User: The target is the bacterial acetolactate synthase small subunit.

Target sequence: MNNRALLKIDVRNHPGVMSHVTGLFSRRAYNMEAIACAPIDETLSRMYILVAHDGRLTQIVKQIKKLVDVRSVTVADDAGDTVYERIHRVFDEV

Starting minibinder: PKHFPGISEKDYNEIERFFKKNGVDLSDFEVLDMRILSRDKEKNELQIYLRFARKSKGGKYVPVDLIFKAKVDN

Predicted complex (target, then binder):
Amino acid sequence: MNNRALLKIDVRNHPGVMSHVTGLFSRRAYNMEAIACAPIDETLSRMYILVAHDGRLTQIVKQIKKLVDVRSVTVADDAGDTVYERIHRVFDEV
Amino acid sequence: PKHFPGISEKDYNEIERFFKKNGVDLSDFEVLDMRILSRDKEKNELQIYLRFARKSKGGKYVPVDLIFKAKVDN
């Protein structure tokens, strides 16, 4: 069984926001398999982060929500996605 | 093709091969930037930043930033 989660994160288009979000995972040594980011309008971008399910995920999501540039975080169980499907999902939504 | 700072032809070919193995042909996109963020020699793994673009379903030219890990050949 795949044990992965896909985070959809809408963020303001500010320099360094991607680093701030990914830094929360890196500081905890939380594995990130892939991260995609694309603009959705002139003020917002959408990030997709594919991670393994881990007991720390809920806490990290709470911390991401506290970042000033983060507008929303949604967690979905998209187990089994290939890199191909993750890339196409980004282009399909924007 | 474009030359990206810190990216050898070998690195580019390995990254292209990784995407092709996963059903993505980088030639279908305009590659705007590529950087190796880290190398893990014990895992034979690169962490890569890629900025690339094509038209979306909505018809807009959309650049996408991607950070991912790729297994490379020994």

Every structure and outcome discussed here comes from computational prediction, not measurement.

In the binder's first helix, N22 grazes target Y84, and in its third strand, F68 rests on target A34. What does N22L/F68K do?

Model: The modelled interface is about as good as before, so the starting design remains the template. L22 brushes target T82, while K68 keeps the A34 contact and hydrogen-bonds to the backbone of target E33. The binder shifts, and its F52 leaves target F91, a loss that may offset the new bond.

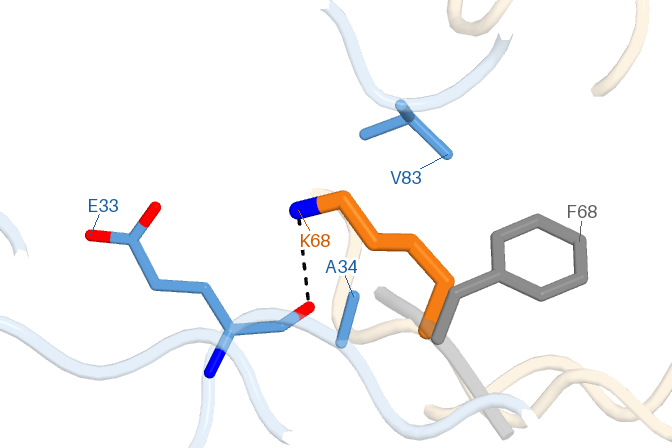
F68K near target E33, A34 and V83, with the old side chain gray, the new one orange and target residues blue. Each close-up shows one of several predicted models, with close polar atoms joined by dashes; the text follows the consensus of the predictions, so the two can differ.

User: Q47, in the binder's second strand, has no lasting contact with the target. How does Q47M fare?

Model: It leaves the modelled interface essentially unchanged. Methionine finds no stable partner either, so its added hydrophobicity probably goes unused.

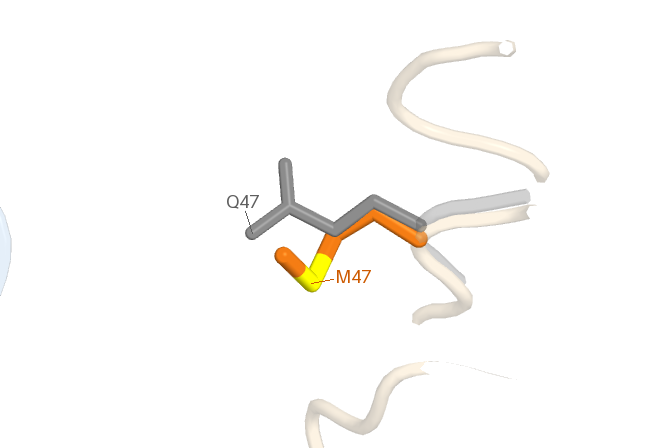
Q47M, with no target residue near enough to draw.

User: What about G23L, at a binder loop glycine that just reaches target Y84?

Model: The modelled interface holds level. Binder F18 gains contact with Y84, but the leucine itself does not settle against the target, which may be why the larger side chain brings no benefit.

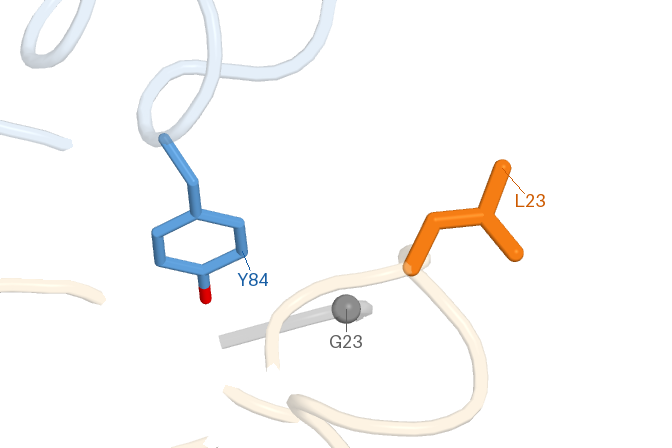
G23L beside target Y84.

User: V64, in the binder's third strand, lies against V90 and F91 of a target helix. What happens with V64P?

Model: The modelled interface deteriorates, and the variant cannot be placed reliably. Proline lacks an amide hydrogen and restricts the backbone, so it may distort the strand just before binder D65 pairs with target C37.

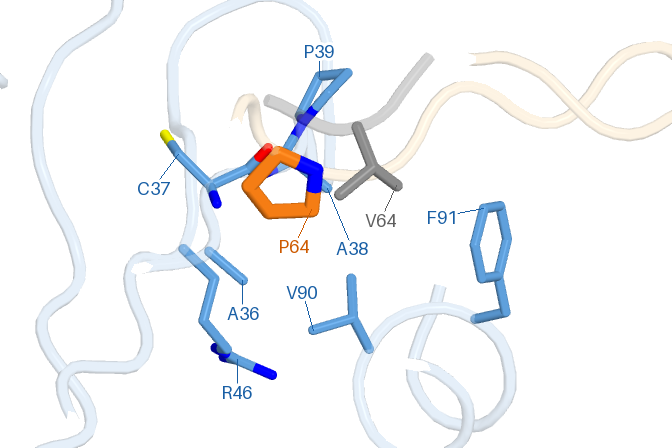
V64P overlaid on the template's pose, with target A36, C37, A38, P39, R46, V90 and F91.

User: V24L/G58K changes two binder loop residues: V24 contacts target Y84, and G58 has no steady partner. What is the result?

Model: The modelled interface improves, and this variant becomes the template. L24 stays on Y84, and K58 now lies against target V94. Leucine may cover the aromatic ring more fully, and lysine's long hydrocarbon stem offers packing that glycine cannot, but neither substitution can be credited alone.

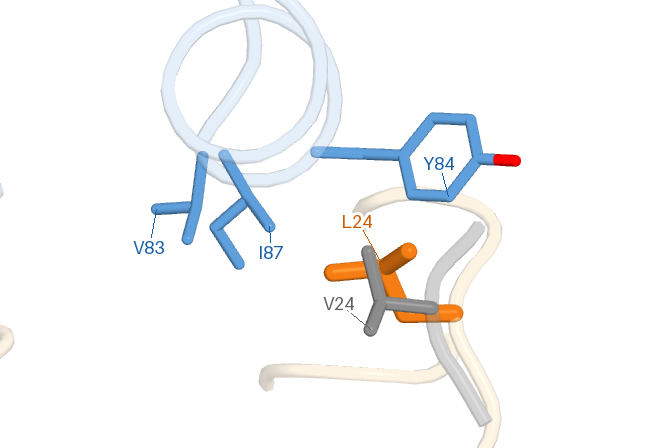
V24L with target V83, Y84 and I87.

User: In this template, binder V64 sits against target A38 and F91. How does V64P do here?

Model: The modelled interface deteriorates sharply, with no dependable pose. A loss in both backgrounds suggests that this position needs a regular strand backbone, valine's hydrophobic packing, or both.

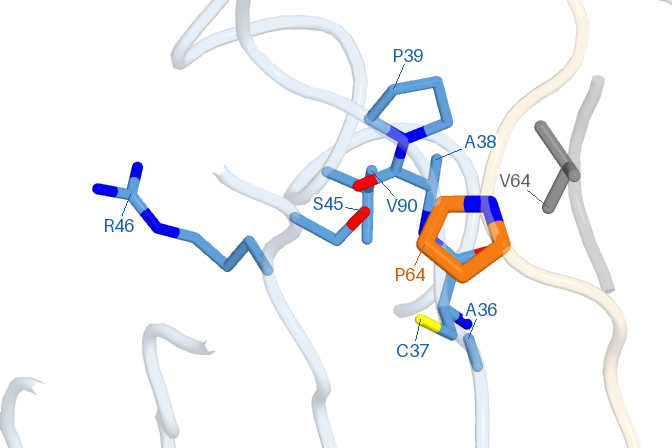
V64P overlaid on the template's pose, with target A36, C37, A38, P39, S45, R46 and V90.

User: Next door, binder D65 shares a backbone hydrogen bond with target C37. What does D65W give?

Model: The modelled interface deteriorates. The binder's placement is too uncertain to assign new contacts. Tryptophan could in principle make the same backbone bond, but its bulky ring may crowd the paired strands.

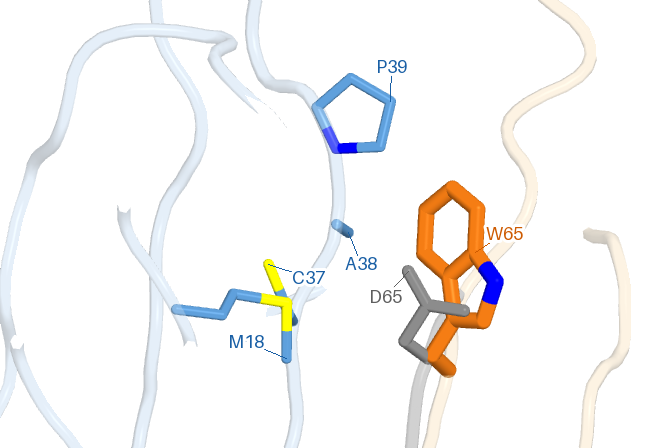
D65W with target M18, C37, A38 and P39.

User: Binder L24 contacts target Y84, and V62, in the third strand, contacts target P39 and F91. What comes of L24V/V62M?

Model: With this pair, the modelled interface deteriorates. V24 still meets Y84, M62 lies against target V94 instead of valine's partners, and binder F29 picks up F91. The shorter side chain at 24 or the rearranged packing at 62 could be responsible. The template keeps L24 and V62.

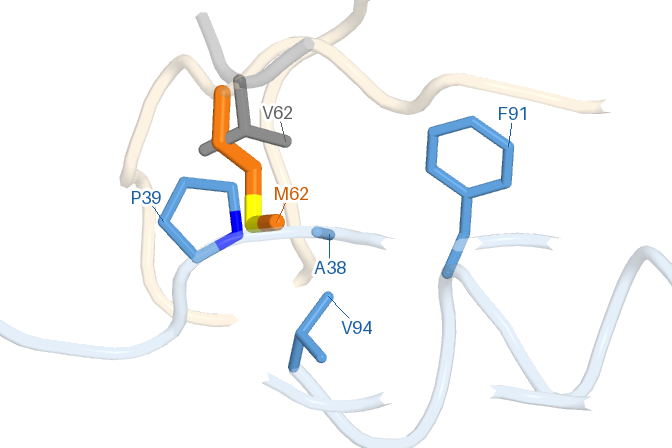
V62M with target A38, P39, F91 and V94.

User: And V62W alone, replacing that same valine against target P39 and F91?

Model: The modelled interface deteriorates here too, and no clear pose emerges. Together with the methionine variant, this suggests that the site suits a compact, branched residue that favors a strand.

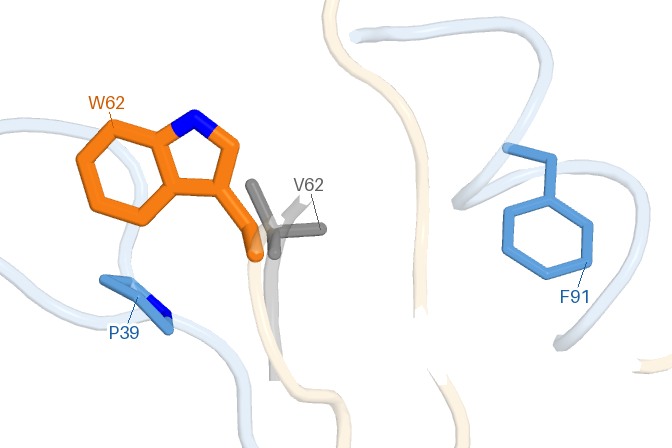
V62W beside target P39 and F91.

User: K55, in the binder's second strand, makes no consistent target contact. What is the effect of K55Y?

Model: The modelled interface improves greatly, and K55Y joins the template. Y55 itself only skims target F91. Elsewhere, binder F19 gains target Y84, binder L24 gains target I87, and the backbone of binder G23 hydrogen-bonds to target H88. Binder R54 loses its bond to H88, and binder I67 leaves target M18. The tyrosine's own contact hardly explains so large a gain; it may help the binder settle along the target helix.

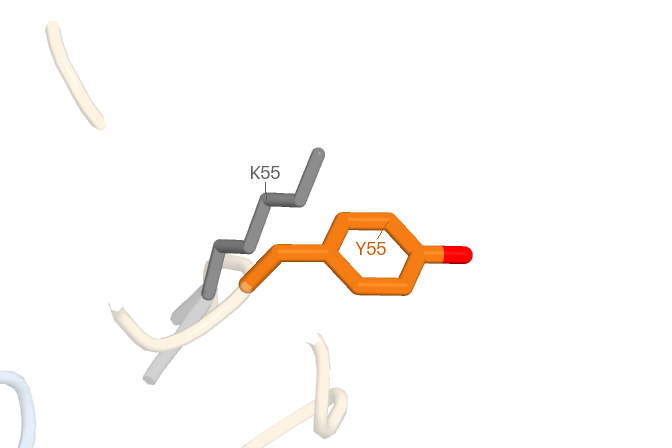
K55Y, with no target residue within drawing range.

User: Binder D65 pairs with the backbone of target C37, while binder L66 nestles among target A36, Y84 and I87. How does D65S/L66W turn out?

Model: The modelled interface deteriorates severely, leaving no trustworthy pose. L66 bridges the target's strand and helix, where tryptophan may be too large, though the serine could also contribute.

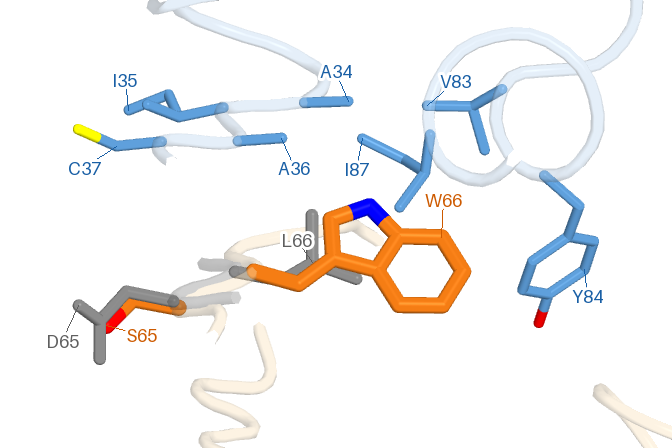
D65S/L66W with target A34, I35, A36, C37, V83, Y84 and I87.

User: F19, in the binder's first helix, leans on target Y84. What about F19L?

Model: This improves the modelled interface and is carried into the template. L19 keeps the Y84 contact, and binder D65 and I67 both reach target M18. Binder L24 loses target I87, and binder S56 loses target V94. A smaller hydrophobic residue may fit more easily beside Y84, letting the third strand sit closer to M18.

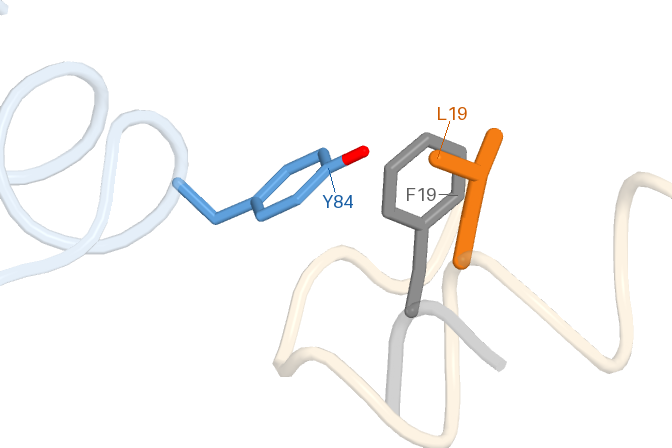
F19L beside target Y84.

User: One helical turn along, binder N22 now also rests on target Y84. Does N22M make a difference?

Model: The modelled interface stays much the same, and the template keeps N22. Methionine meets the same tyrosine, apparently offering no more there than asparagine.

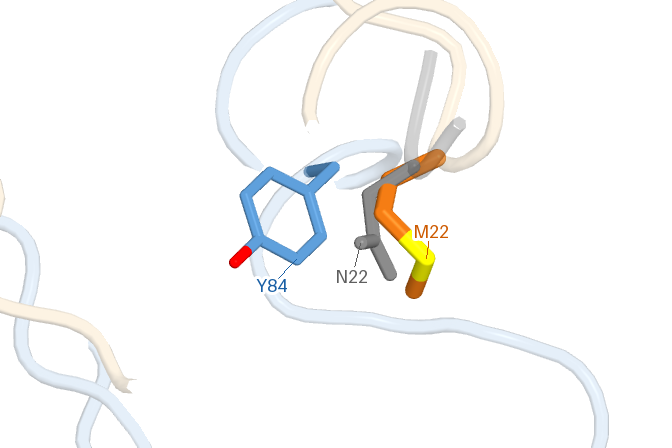
N22M next to target Y84.

User: Binder Y55 has only a glancing contact with target F91. What follows from Y55I?

Model: There is no appreciable change in the modelled interface, so Y55 stays. Isoleucine has no steady target contact, which suggests that the earlier gain does not require an aromatic ring. Removing lysine's charge, or supplying a more hydrophobic, strand-favoring residue, may be what counts.

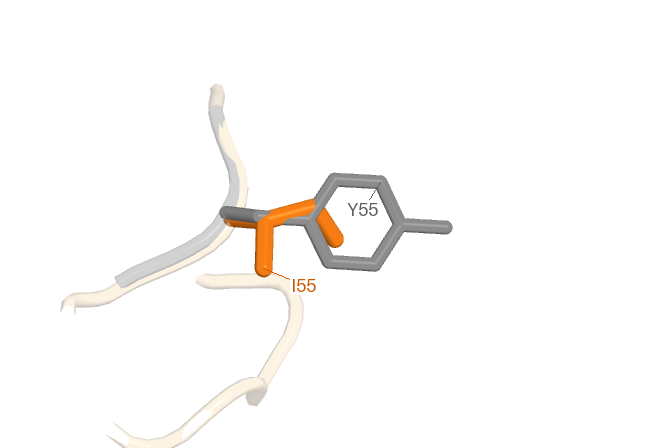
Y55I, with no target residue close enough to show.

User: Binder F68 lightly touches target E33, A34 and Y84. How does F68W compare?

Model: The modelled interface comes out about even, and F68 is retained. W68 presses on A34 and binder S56 regains target V94, but binder D65 and I67 lose target M18, and I67 also loses its packing against target I35. These changes plausibly cancel.

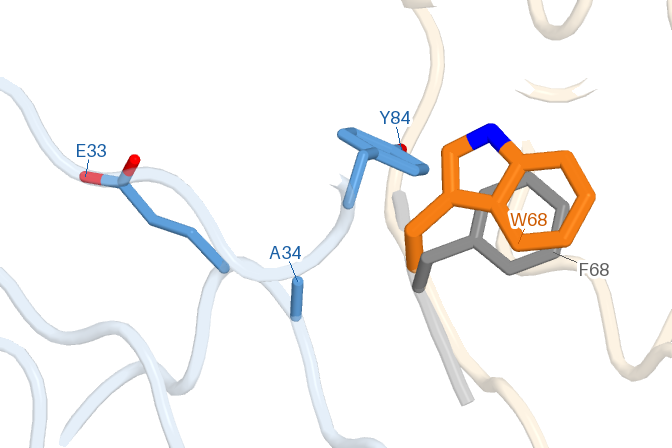
F68W with target E33, A34 and Y84.

User: What does N22V do to the binder asparagine lying against target Y84?

Model: The modelled interface neither improves nor deteriorates noticeably, so the template stands. V22 contacts Y84, while binder L19 loses it. Position 22 seems to tolerate hydrophobic residues without benefiting from them.

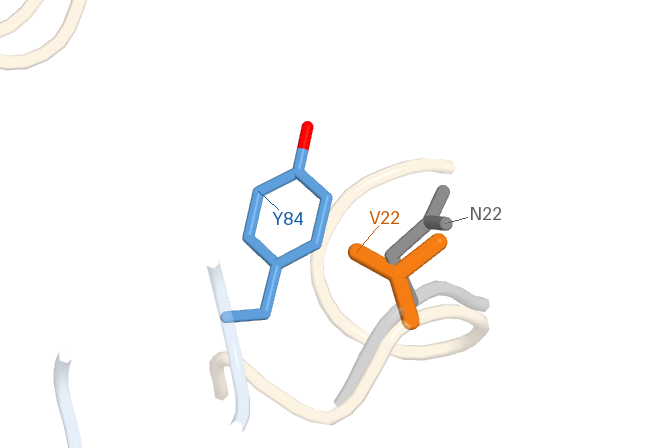
N22V beside target Y84.

User: Which design is best overall, and what does this target want from a binder?

Model: The best carries F19L/V24L/K55Y/G58K. Its modelled interface improves greatly on the starting design's and is predicted with confidence.

Final sequence: PKHFPGISEKDYNEIERFLKKNGLDLSDFEVLDMRILSRDKEKNELQIYLRFARYSKKGKYVPVDLIFKAKVDN

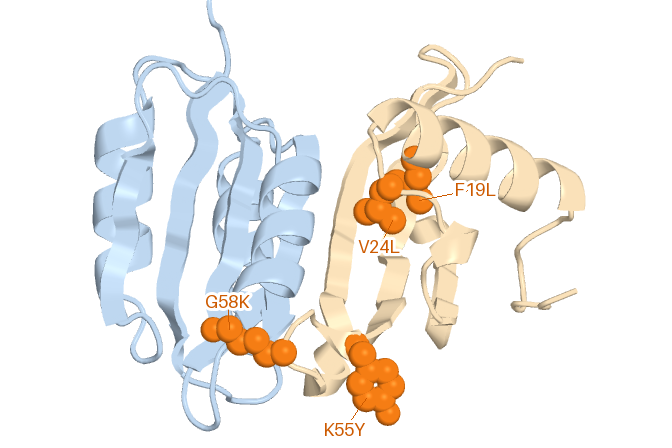
The whole final complex, with the target pale blue, the binder pale orange and side chains that differ from the start as orange spheres.

The predictions favor a binder that pairs with the target's strand while covering the neighboring helix. Binder D65, I67 and K69 make backbone hydrogen bonds with target C37, I35 and E33, respectively. Alongside them, modest aliphatic side chains supply the packing: binder V62 on target F91 and V94, V64 on target A38, I87 and F91, and L66 on target A36, Y84 and I87.

Along the helix, the favored design places leucines 19 and 24 against target Y84, and aromatic F29 and F52 against target F91. At the target's tail, binder K57 forms a salt bridge with target D92, and binder K58 lies against target E93 and V94, although K58's benefit is seen only together with L24. At binder position 55, tyrosine or isoleucine is preferred to lysine despite little direct contact.

The substitutions tried at binder positions 22, 23, 47 and 68 bring no clear predicted gain. The predictions argue against disturbing the stretch from 62 to 66: avoid proline at 64, tryptophan at 62 or 65, and the D65S/L66W pair.